User: The target is a TF-B3 domain-containing protein from the 50 kb inversion clade.

Target: MKKTDIGIKKLLTKSDLGNLSRLLLPKKSIEDLVLPVLSGTKITIWDVDTQSMHYLVFKFWVSSRSYVFIDNWTKEFVNRRSLQINDEIGFHWNSYKNQFDFSVLARASSARDQTP

Starting minibinder: SEEMRREVEAFLRNLRKDPDYAFAAGIIMQALNNYEANGGRAPGVDGPRARRRHKARMKLLKRMLKADMEEQARLAAAQ

Computed backbone of the complex, before any changes:
């Protein structure tokens, strides 16, 4: 049983590692019901691998109709964890702790099949 | 109220159509936790009556969403 299987996995792209300091998230229409509490909200994220707490800001960018994590993405995640293109990361909700958990699921060089 | 319940049920039905349901649900849960920790304040919801009504709606949403997330997790684990 996987109690934290309520999240996403993402292979990081070049734009996620660029100068915009933002992680592009899967597109979804957010209902008017929740938008006032969602956009601009600070998301607390526990890094399971390093056992440290970090913060991102969740935002819906109307112009691109996309969701993003912003503000601390590059500093607190890309640089701190040395994230690279094609690394796979995961975000999942931990319902016991009422928090998001972040982990690096696979590194492009180390997670790649090193066997021939 | 019955109207609030219908709103939340419709919302959850639409949310379940999202292939990224688990992620979206988790983000909403975090935002609702922040909302509660911040005294139930949200942009565009001003005045004691509007805030009280909004708090009731968000509390109902949180309860129903949590139950829905647990059910969806249970269904996924059964695969």

How does the binder sit?

Expert: All structures and outcomes here are computed, not measured. The binder's second helix lays F23 and I27 against a hydrophobic target surface that includes F69 and F100, while its first and third helices add flanking contacts.

User: What about F23->D, Q30->R and Y35->F in the binder?

Expert: F23 nestles among target aromatics, Q30 hydrogen-bonds to target T44's backbone, and Y35 meets target V37. The calculation disfavors this variant. No reliable pose emerges, possibly because aspartate brings charge into a nonpolar site.

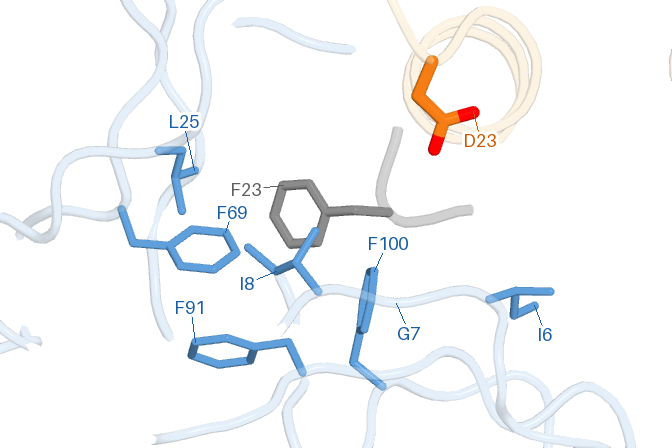
F23->D overlaid on the earlier pose, with the old side chain gray, the new orange, and target residues including F69 and F100 blue. These views use one predicted model apiece and draw its polar contacts as dashes; the discussion ignores those that don't recur across predictions.

User: And N34->D with R57->Y?

Expert: N34 hydrogen-bonds to the target's T41 and K42 backbone; R57 rests on target L33. The pair is expected to reduce affinity. Its placement is uncertain, but losing asparagine's hydrogen-bond donor may matter.

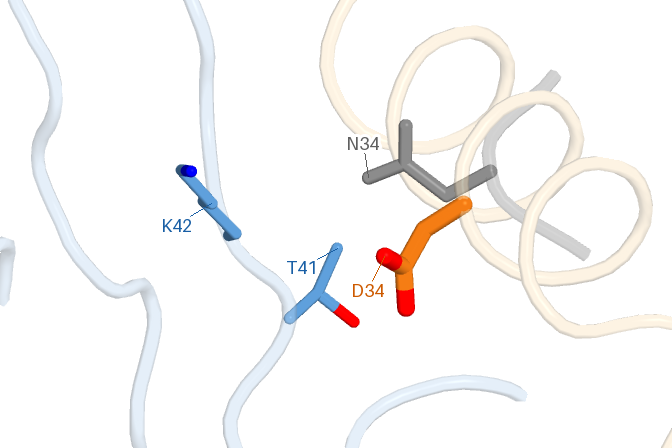
N34->D beside target T41 and K42.

User: What do D18->L and I28->V do?

Expert: Loop residue D18 grazes target K28, and I28 in helix 2 contacts target V34 and L38. This variant is predicted to boost binding greatly and becomes the baseline. The binder shifts: L18 brushes target L35, V28 sits more lightly, and binder N33 gains a hydrogen bond to target N98, while N34 loses its bond to target T41. Removing a negative charge near target E31 and D32 may help, though neither substitution is isolated.

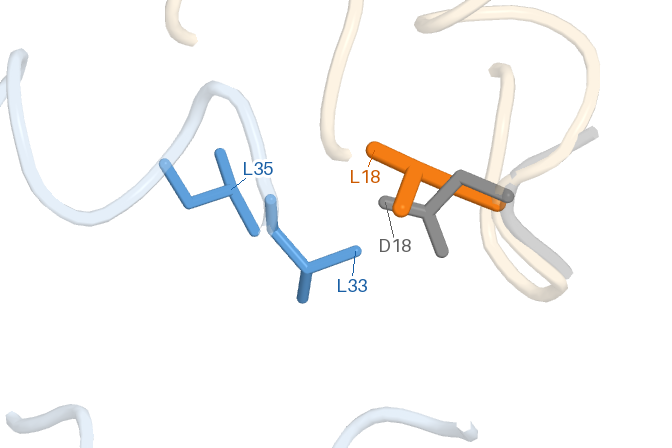
D18->L near target L33 and L35, with the old binder overlaid on the new pose.

User: How about L18->F, N33->Y and N34->D?

Expert: L18 skims target L35, while the asparagines hydrogen-bond to target N98 and K42. Affinity is expected to fall sharply. There is no dependable pose; disrupting both polar links is a plausible cause.

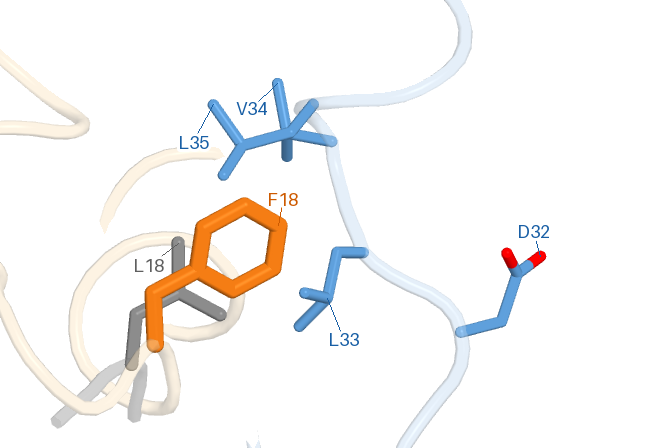
L18->F overlaid on the earlier pose, near target D32 and L35.

User: M29->F, K62->Y and A77->L?

Expert: M29 lies against target W93; in helix 3, K62 and A77 graze target N98 and T4. These substitutions are predicted to diminish binding. F29 still meets target W93 and the others lose only faint contacts, leaving the cause unclear.

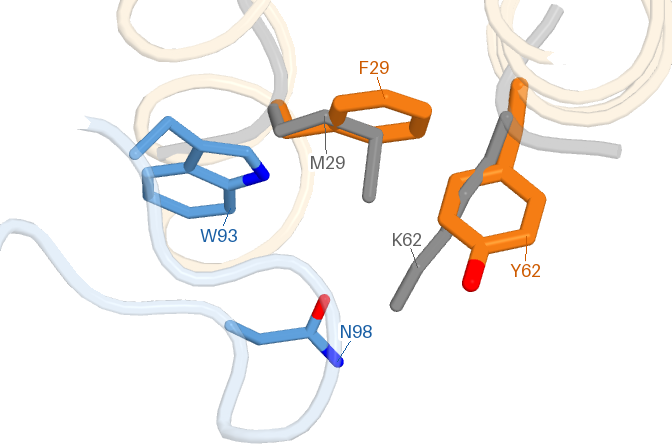
M29->F and K62->Y with target W93 and N98.

User: What happens with L18->D, N34->K and A50->E?

Expert: L18 brushes target L35, N34 bonds to target K42's backbone, and A50 has no lasting contact. The calculation strongly disfavors the combination. No pose is trustworthy, perhaps because the loop's charge returns as the asparagine disappears.

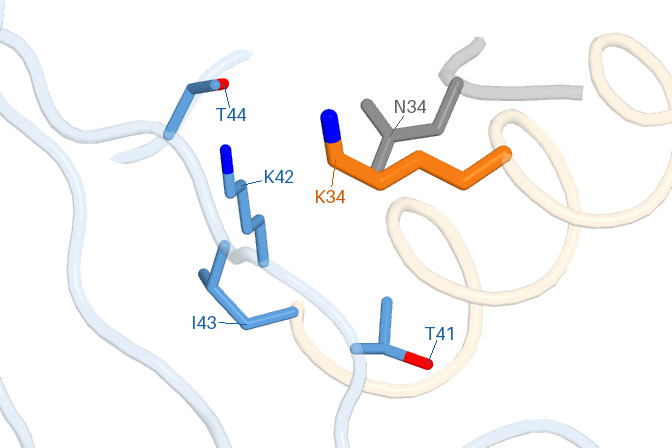
N34->K beside target T41 through T44.

User: And L18->S, A31->W and K62->R?

Expert: The old contacts are all light: L18 with target L35, A31 in helix 2 with target L38 and T41, and K62 with target N98. This variant is expected to enhance affinity, so all three enter the baseline. S18 hydrogen-bonds to target D32, W31 presses against target L38 and T41, and R62 remains peripheral. Binder I27 also reaches target L35. Tryptophan plausibly fills space that alanine leaves empty, but its share cannot be separated.

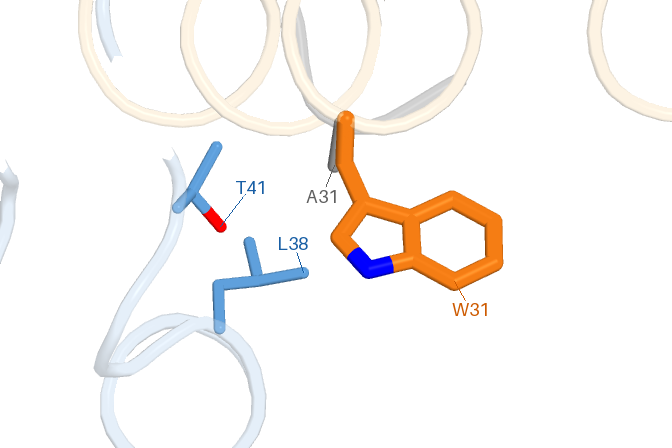
A31->W with target L38 and T41.

User: What about F11->V, N14->E and M29->I?

Expert: In helix 1, F11 covers target V34 and N14 meets target L33; M29 contacts target W93. Predicted binding diminishes greatly. V11 and E14 make only glancing contacts, I29 retains its partner, and binder N33 loses a bond to target N98's backbone. Looser packing and repulsion between E14 and target E31 may both contribute.

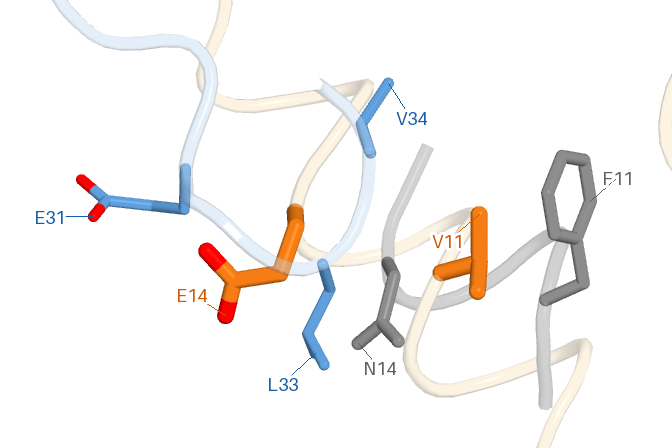
N14->E and F11->V near target E31, L33 and V34.

User: N14->D, L15->M and A78->T?

Expert: N14 and L15 lean on target L33 and V34, respectively; A78 has no stable partner. Reduced affinity is expected. M15 keeps its contact and T78 stays free, but D14 only skims the target. A negative charge may suit this nonpolar patch poorly.

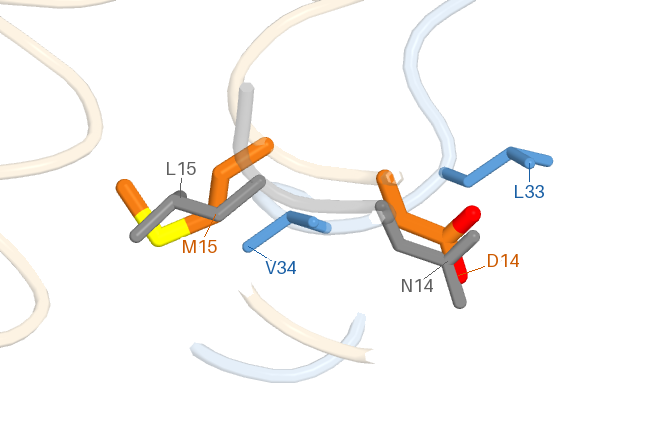
N14->D and L15->M beside target L33 and V34.

User: How do S18->I, A22->V and A77->V fare?

Expert: S18 bonds to target D32, A22 grazes target I6 and W93, and A77 lacks a steady contact. The set is disfavored by the calculation. I18 meets target E31, V34 and L35, and V22 meets target I6, but binder L15, A24 and I27 lose packing. The added bulk may displace useful contacts, and binder D20 now approaches the like-charged target E31.

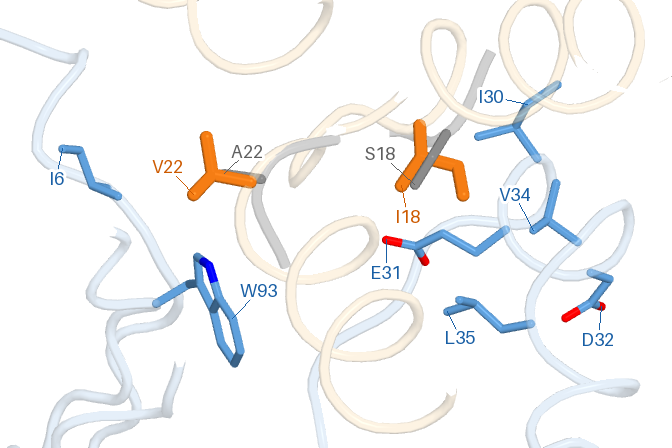
S18->I and A22->V with target I6, D32, V34 and L35.

User: And F23->E with G26->V?

Expert: F23 sits among target I8, L25, L35, F58, F69 and F100; nearby G26 brushes target W93 and F100. The pair is predicted to diminish binding severely. No convincing pose results. Burying a charge is probably costly, and valine may crowd the helix's close approach.

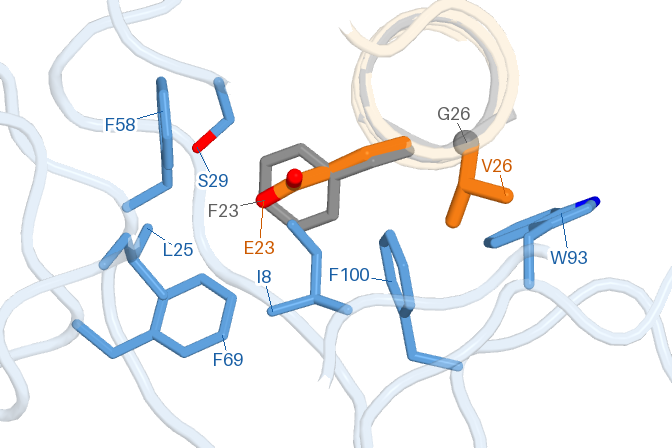
F23->E and G26->V overlaid on the earlier pose, near target F69, W93 and F100.

User: I27->N and Q79->M?

Expert: I27 contacts target L35, L38, F58 and F100, while terminal Q79 has no regular partner. A large reduction in affinity is expected. The pose is unresolved, but a polar amide likely fits these greasy surroundings badly.

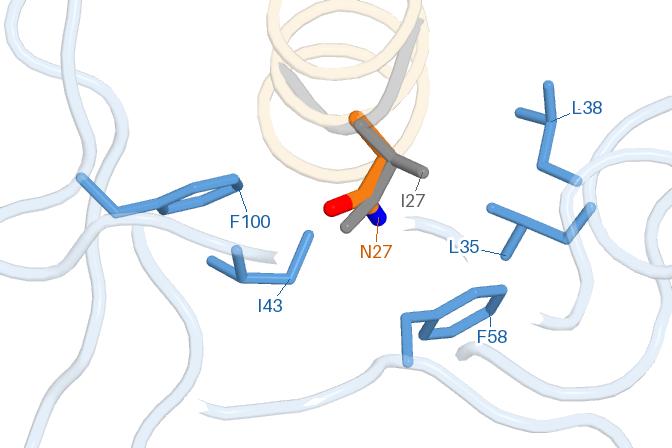
I27->N overlaid on the earlier pose, among target L35, L38, F58 and F100.

User: What about F23->I and M69->L?

Expert: F23 occupies the target's hydrophobic pocket, and M69 in helix 3 touches target W93. The calculation heavily disfavors this variant. I23 contacts target G7, I8 and F91 but misses its F58, F69 and F100; L69 moves to target I6. Hydrophobicity alone seems insufficient at position 23, although the second substitution may contribute.

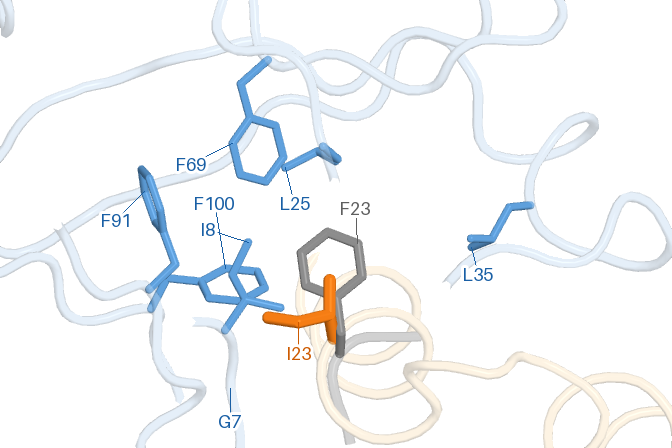
F23->I among target I8, F69, F91 and F100.

User: L15->F, A24->L and N34->Q?

Expert: L15 meets target V34, A24 faces target L35, and N34 bonds to target K42's backbone. Binding is predicted to drop steeply. Q34 keeps that bond, but the pose shifts, F15 disengages, and L24 reaches target Y67. Larger side chains may push the binder out of its seat.

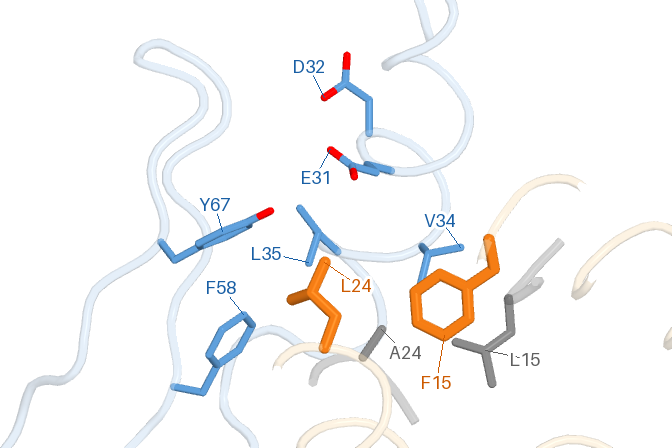
A24->L and L15->F with target V34, L35 and Y67.

User: How about N14->L, P19->N and V28->I?

Expert: N14 rests on target L33, loop residue P19 on target K28 and E31, and V28 on target L38. These are expected to reduce affinity substantially. L14 switches to target V34, while N19 and I28 make only faint contacts. Losing proline's rigidity may loosen the loop.

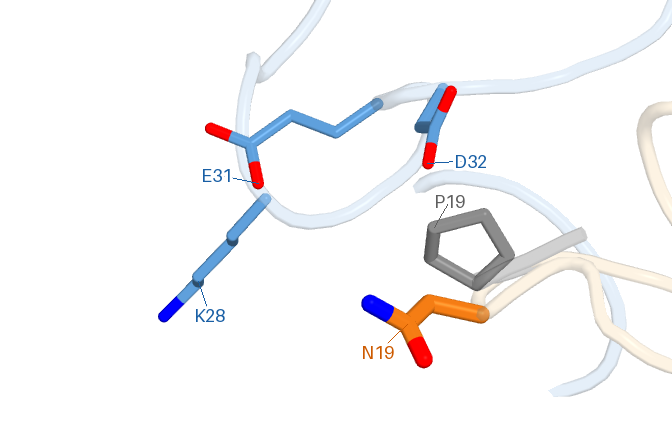
P19->N near target K28, E31 and D32.

User: And S18->N with A77->G?

Expert: S18 hydrogen-bonds to target D32; A77 has no persistent contact. Predicted binding is essentially unchanged, and the baseline stays. N18 grazes target L35 and G77 grazes target K3, suggesting that the serine's hydrogen bond is dispensable.

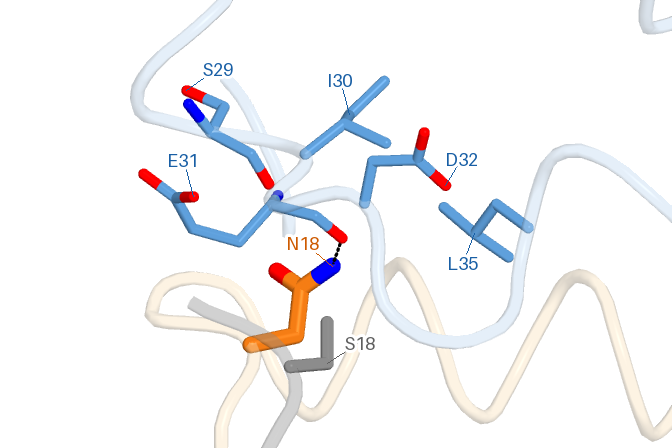
S18->N near target D32 and L35.

User: Which design is best overall?

Expert: The baseline carrying D18->S, I28->V, A31->W and K62->R is predicted to bind far better than the start.

Its sequence: SEEMRREVEAFLRNLRKSPDYAFAAGIVMQWLNNYEANGGRAPGVDGPRARRRHKARMKLLRRMLKADMEEQARLAAAQ

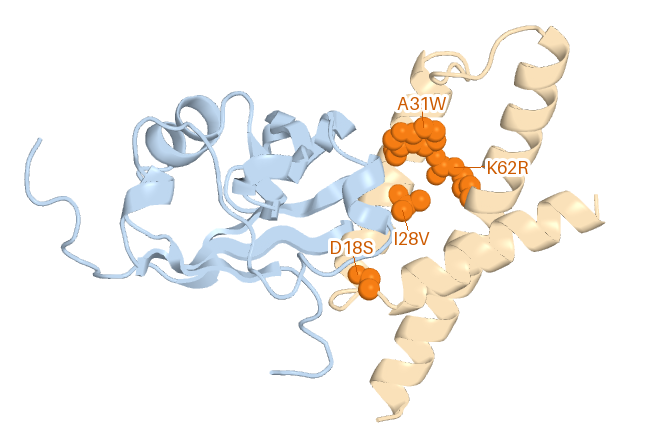
The final complex, with the target pale blue, the binder pale orange, and side chains that differ from the start as orange spheres.

User: What does this target want from a binder?

Expert: Substitutions come in groups here, so individual preferences are inferences. The predictions favor a hydrophobic face on binder helix 2: aromatic F23 and aliphatic I27 in the target's pocket, compact A24 and V28 alongside, and bulky W31 over target L38 and T41. Binder M29 and M69 cover target W93, while the amides of Q30, N33 and N34 supply hydrogen bonds. On the flank, binder F11 and L15 hold target V34, followed by a loop with a small, neutral polar residue at 18 and proline at 19.

The predictions disfavor variants with charged or polar residues at binder positions 23 and 27, acids at 14 and 18, either charge at 34, or extra bulk at 22, 24 and 26.